# Designing a minibinder for a RimI-like acetylase

How does a small protein grip the edge of a strand? Backbone hydrogen bonds can align two chains, but water offers the same bonds, so the side chains must also fit their surroundings. That is the problem at this site on an alphaproteobacterial enzyme resembling the ribosomal protein S18 acetylase RimI, where a strand lies between a loop and a helix.

Target: MSQNVVGIDGMIELVVEASAPVAGCSNVEISTLYVQPRHQGSGKGVALLQAGLVHARSSGHAGVWLAVNAENHGAVAFYERQAFQKAGETNYEIEDQRYLNSVMRRNL

Starting binder: DEEEEIEVLRTLLILVYRAREKGRPASIIVVFGDETFLLISRSPSKPRFDDVEFIPLGSSSEEYKRRLKEAEEDEDFLKELKRAFNEDYYSLQ

Modelled complex:
Amino acid sequence: MSQNVVGIDGMIELVVEASAPVAGCSNVEISTLYVQPRHQGSGKGVALLQAGLVHARSSGHAGVWLAVNAENHGAVAFYERQAFQKAGETNYEIEDQRYLNSVMRRNL
Amino acid sequence: DEEEEIEVLRTLLILVYRAREKGRPASIIVVFGDETFLLISRSPSKPRFDDVEFIPLGSSSEEYKRRLKEAEEDEDFLKELKRAFNEDYYSLQ
Repeated sequence: MSQNVVGIDGMIELVVEASAPVAGCSNVEISTLYVQPRHQGSGKGVALLQAGLVHARSSGHAGVWLAVNAENHGAVAFYERQAFQKAGETNYEIEDQRYLNSVMRRNL
Repeated sequence: DEEEEIEVLRTLLILVYRAREKGRPASIIVVFGDETFLLISRSPSKPRFDDVEFIPLGSSSEEYKRRLKEAEEDEDFLKELKRAFNEDYYSLQ
């Protein structure tokens, strides 16, 4: 973590009007789920995610999606435990390097 | 105390600014110790303090709501906060 963001223990960001790079997803992206390292393993990630999902549902959205590096097996497993399902994969390229993201979704 | 509250408000504004760089409306739920805030940015344009809705969700939420309502009615305070936000924006770039 190289950010100088002061004082937060964790956050989740949802972005609306954010089309997924694969079919079958809503237009609501979970763009960030962050928990400070000293709080990881404490259930705060699950609590933040659930709060974000409740907020999205109460706002009238039918589902959410996210993209995570396909090789980040810990994150993929975390989201699968939270009832997310793989919706597809997308490549992105930085210079001549290709990276594979897993696109995951959940209905609300 | 007051310094901590100013740092919380400053951090919330920085998070709103970063969310708006995506160019789409965003909702952010942020946790500070026992406090939880819902921040709603409905404008995809340049960050403006007036476009942010702060919705405190924790046990001390009524005090933060009162302070935010008072701040919305205090033109001099809003000018000072906007100036500080612009200074932090340049230092974060």

All structures and binding outcomes here are computed, and none is measured.

The starting binder's first strand and the loop preceding it pair with the target backbone from Asp9 to Val16. Each mutant is compared with the incumbent, the best design so far.

## S27K + L38T

What happens with lysine in the binder's first strand and threonine in its second?

Result: A large predicted loss. Binder Ser27 hydrogen-bonds to target His55, and Leu38 rests against it. The swaps alter both partners of this histidine, which may explain why no reliable complex emerges.

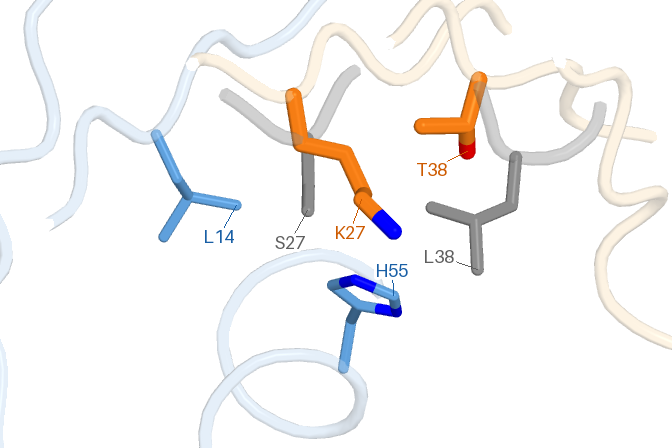
S27K + L38T near target Leu14 and His55, with old side chains gray, new ones orange and target residues blue. The close-ups each come from a single predicted structure, whose polar contacts are dashed; the text counts only contacts that most of the models share.

## F32L + G33P

How do leucine and proline fare where the first strand ends?

Result: Predicted affinity rises, and this becomes the incumbent. Binder Phe32 lies against target Gly7 and Ile8, whereas leucine only grazes Ile8 and Asp9. Pro33 trades glycine's backbone hydrogen bond to target Asp9 for packing on Gly7. Binder Thr11 and Val31 gain contacts while others fade. Proline may stiffen the turn, but neither swap is tested alone.

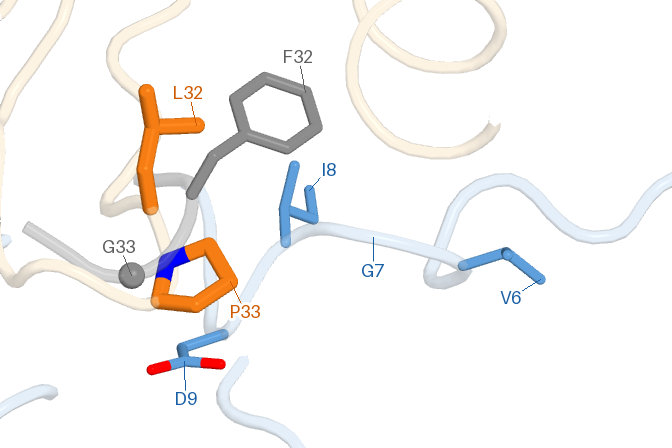
F32L + G33P beside target Val6, Gly7, Ile8 and Asp9.

## V8E + L32K + L39M

What if two charges and a methionine enter the first helix and two strands?

Result: The mutant scores far below the incumbent. Binder Val8 meets target Gly7, Leu32 brushes Ile8, and Leu39 touches His55. Charges are costly to shield from water, a possible reason the model cannot place this mutant confidently.

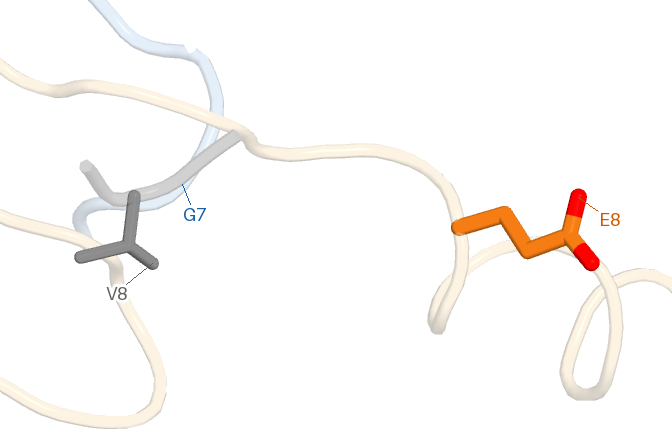
V8E near target Gly7, overlaid on the earlier pose.

## V8N + L32Y + L39Y

What about neutral asparagine and tyrosines at those same positions?

Result: Again, predicted affinity falls steeply, leaving no trustworthy pose. Charge therefore cannot be the whole story. Both mutants replace binder Val8 with a polar residue and alter two leucines, so the cause remains unresolved.

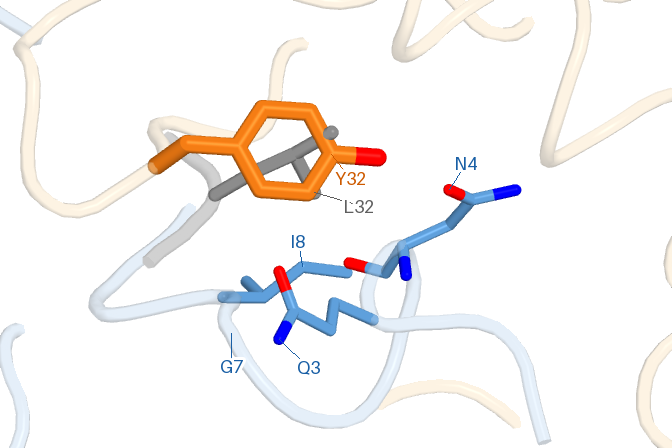
L32Y among target Gln3, Asn4, Gly7 and Ile8.

## R24E + V30L + L39A

How does a loop charge reversal combine with two resized strand residues?

Result: It brings a large predicted loss, with no dependable complex. In the incumbent, binder Arg24, Val30 and Leu39 contact target Val15, Ile8 and His55, respectively. Glutamate might be repelled by nearby target Glu17, and alanine offers less packing surface.

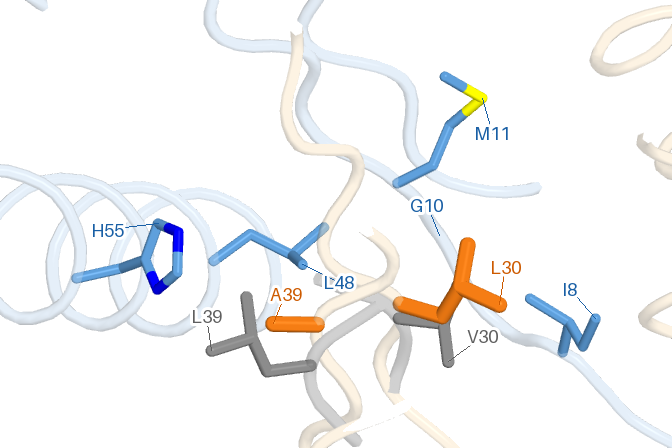
V30L + L39A with target Ile8, Gly10, Met11, Leu48 and His55.

## A26Q + P33H

What do larger polar residues do at both ends of the first strand?

Result: This pair scores far below the incumbent. Binder Ala26 skims target Glu13 through Val15, and Pro33 sits against Gly7. Histidine gives up proline's backbone constraint, but without a credible pose neither swap can be singled out.

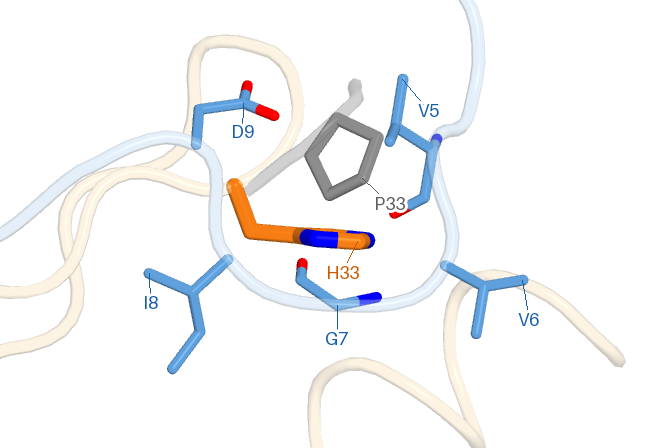
P33H along the target stretch from Val5 to Asp9.

## E35R + L39I

How does the second strand respond to arginine and isoleucine?

Result: Predicted affinity falls. Binder Glu35 forms a salt bridge with target Lys44, which positively charged arginine cannot replace, and Ile39 fails to keep leucine's contact with His55. The binder shifts, and new packing elsewhere apparently does not compensate.

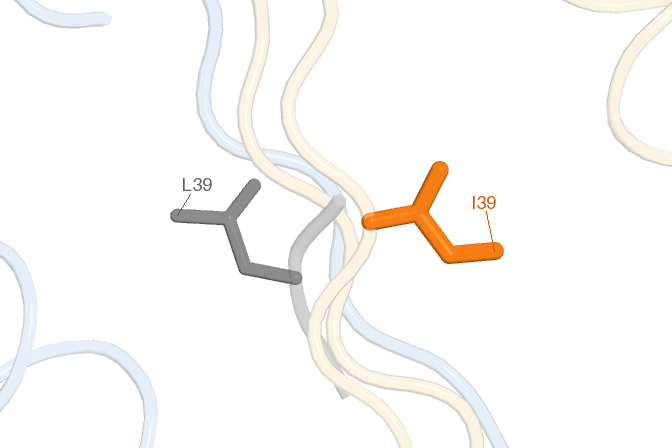
L39I, with the old binder overlaid on the new pose and no target residue close enough to draw.

## E7W + I29T

What follows from tryptophan in the first helix and threonine midway along the first strand?

Result: A large predicted loss, and the binder's placement becomes uncertain. Binder Glu7 touches target Val6, while Ile29 packs against Ile12 and Ala51. Threonine's hydroxyl probably suits that nonpolar patch poorly, though tryptophan's bulk could also matter.

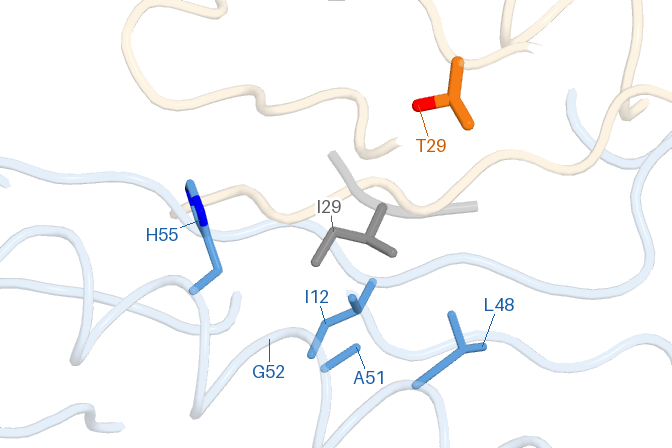
I29T near target Ile12, Leu48, Ala51 and His55, overlaid on the earlier pose.

## A26I + V31L + S41E

What do three longer side chains do on the first two strands?

Result: They deliver a predicted gain and a new incumbent. Binder Ile26 packs on target Glu13 and Val15, which alanine barely reaches. Leu31 retains valine's backbone bonds and contact with target Leu48, giving up packing on Gly10 but reaching Lys44. Glu41 hydrogen-bonds to target His55, where serine has no lasting partner. Added burial and the new bond may share the credit.

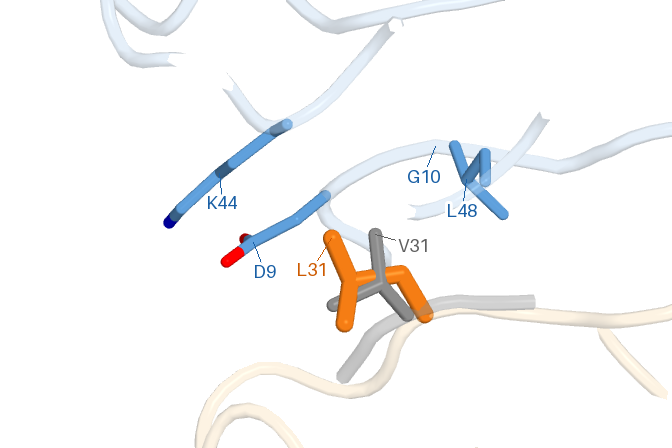
V31L with target Asp9, Gly10, Lys44 and Leu48.

## E7P + F37Q

How do proline in the first helix and glutamine in the second strand perform?

Result: The mutant scores below the incumbent. Binder Phe37 covers target Ala47, Leu48 and Ala51, while glutamine only brushes the alanines. Losing that hydrophobic cover is a likely cost. Pro7 packs on target Val6 more than glutamate does, but may strain its helix.

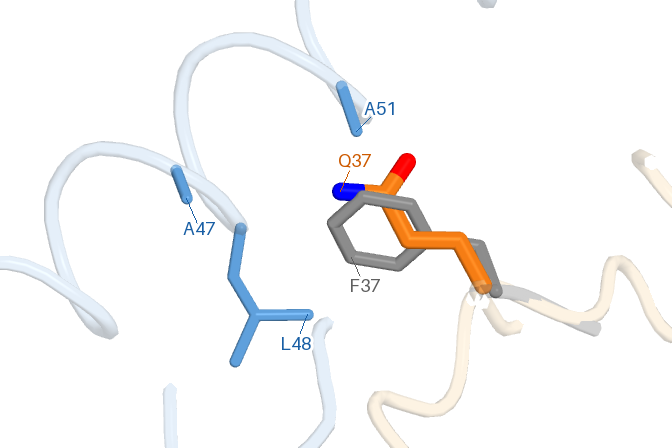
F37Q facing target Ala47, Leu48 and Ala51.

## I29R + V30I

What if adjacent first-strand residues become arginine and isoleucine?

Result: Predicted affinity falls sharply, and no convincing complex forms. Binder Ile29 now contacts target Ile12, Ala51 and His55, while Val30 meets Ile8. As with threonine, a polar group at position 29 may be the trouble, although both mutants that enlarge Val30 also lose heavily.

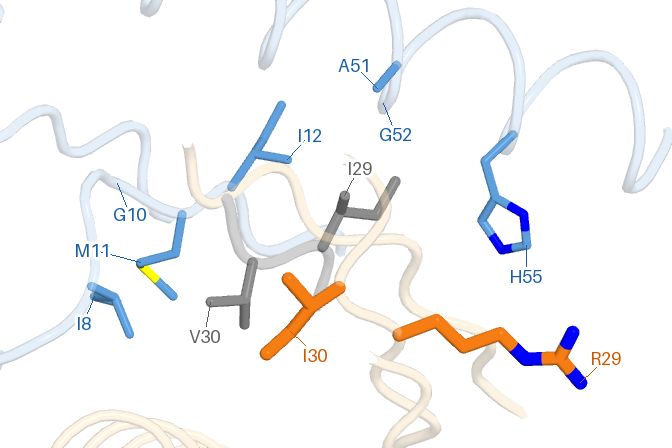
I29R + V30I near target Ile8, Ile12, Ala51 and His55, overlaid on the earlier pose.

## R24N + S27T

How do asparagine in the loop and threonine in the first strand compare?

Result: The pair scores above the incumbent and replaces it. Binder Asn24 keeps arginine's contact with target Val15 and adds hydrogen bonds to the backbone of Val16 and Glu17. Thr27 preserves serine's bond to target His55, which the earlier lysine would be ill-shaped to copy, and adds packing on Leu14 and His55. These additions seem to outweigh a lost salt bridge between binder Arg18 and target Glu13.

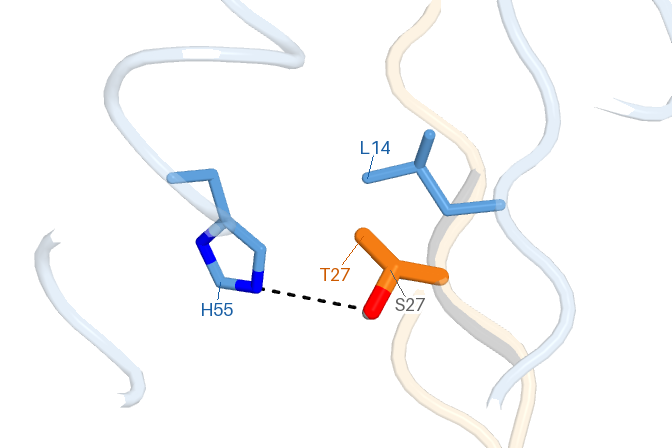
S27T beside target Leu14 and His55.

## V8S + R18Y + P25D

What comes of two first-helix swaps and an aspartate in the following loop?

Result: A large predicted loss. Binder Ser8 and Tyr18 form new hydrogen bonds to target Gly7 and Glu13, but Lys22 loses its salt bridge to Glu13. Binder Asp25 also drops proline's packing on target Glu17 and brings like charges together. Extra hydrogen bonds need not improve a design.

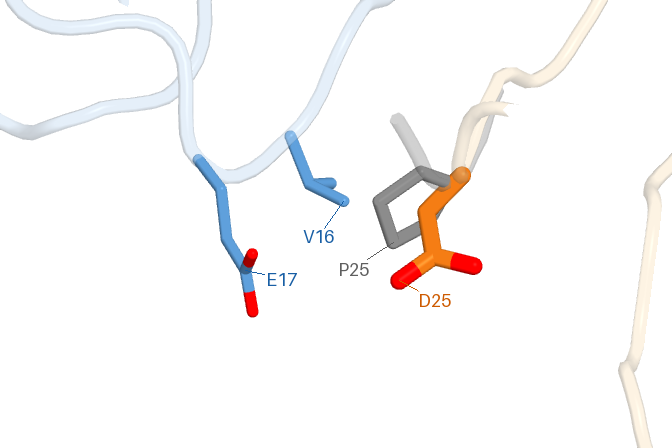
P25D beside target Val16 and Glu17.

## V8S + A84E

What happens when that serine is paired with a third-helix glutamate instead?

Result: Predicted affinity again falls steeply. Binder position 84 has no steady target contact in either form. Ser8 only skims the target loop where valine packs on Gly7, the pose shifts, and binder Thr11 and Lys22 lose their bonds to target Val6 and Glu13. Every polar replacement of Val8 accompanies a large loss, suggesting that its nonpolar surface matters.

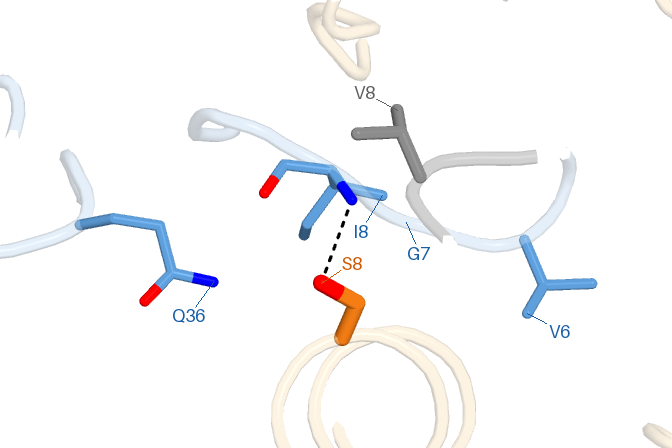
V8S near target Val6, Gly7 and Ile8, with the old binder overlaid on the new pose.

## I28L + P33V

How do two hydrophobic exchanges in and after the first strand fare?

Result: They score far below the incumbent. Binder Leu28 keeps isoleucine's contacts with target Met11 and Glu13, and Val33 gains a backbone bond to Gly7, where proline by now barely touches. Yet the binder shifts, breaking hydrogen bonds from Thr11 to target Val6 and Thr27 to target His55. The local contacts do not explain this, so backbone preferences may be involved.

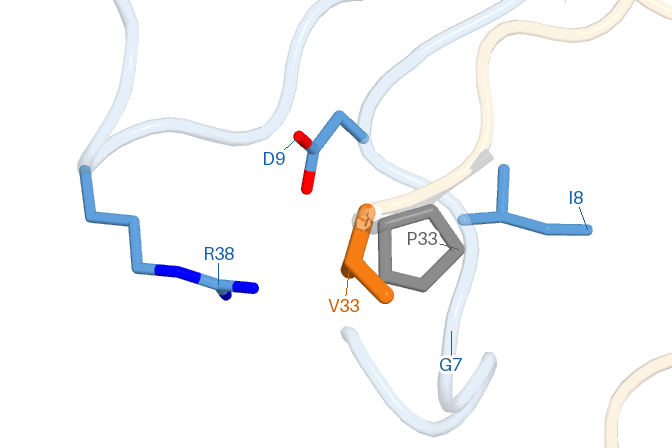
P33V with target Gly7, Ile8, Asp9 and Arg38.

## I6L + I55T + K82R

What do swaps in the first helix, third strand and third helix change?

Result: Predicted affinity holds about level, and the incumbent stays. None of these binder positions steadily contacts the target before or after, though binder Thr27 loses its hydrogen bond to target His55.

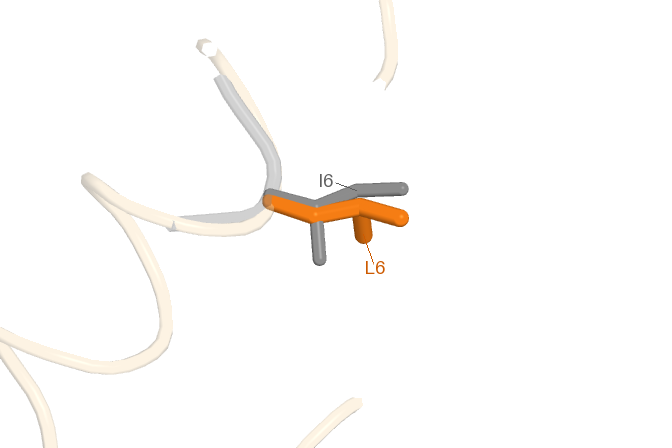
I6L, with no target residue close enough to draw.

## The final design and the target's preferences

The best design carries F32L + G33P, A26I + V31L + S41E and R24N + S27T. It scores far above the start, with a confidently predicted interface.

Final binder: DEEEEIEVLRTLLILVYRAREKGNPITIIVLLPDETFLLIERSPSKPRFDDVEFIPLGSSSEEYKRRLKEAEEDEDFLKELKRAFNEDYYSLQ

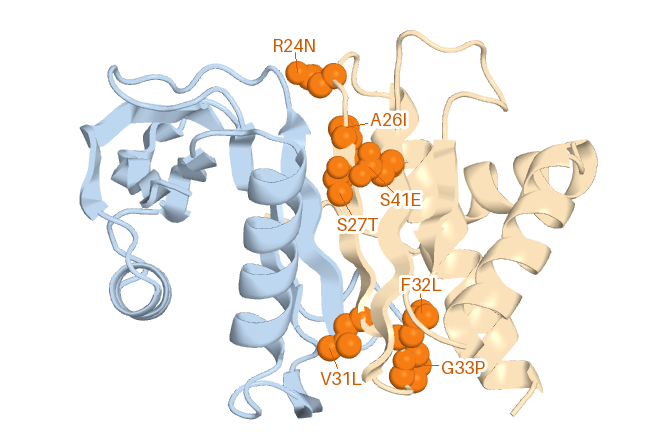
The final complex, with the target pale blue, the binder pale orange and changed side chains as orange spheres.

What does this target want? The predictions favor backbone pairing along target Asp9 to Val16, supported by hydrophobic binder residues Ile26, Ile28, Ile29, Val30 and Leu31. Binder Phe37 covers the nonpolar patch on the target helix, while Val8 and Thr11 hold the target loop.

The favored polar residues have specific partners: binder Asn24 with the target backbone, Thr27 and Glu41 with target His55, Lys22 with target Glu13, and Glu35 with target Lys44.

The predictions discourage polar residues at binder positions 8, 29 and 37, positive charge at 35, and replacing Pro25, Pro33 or Leu39. Because every mutant combines swaps, these single-position preferences remain inferences.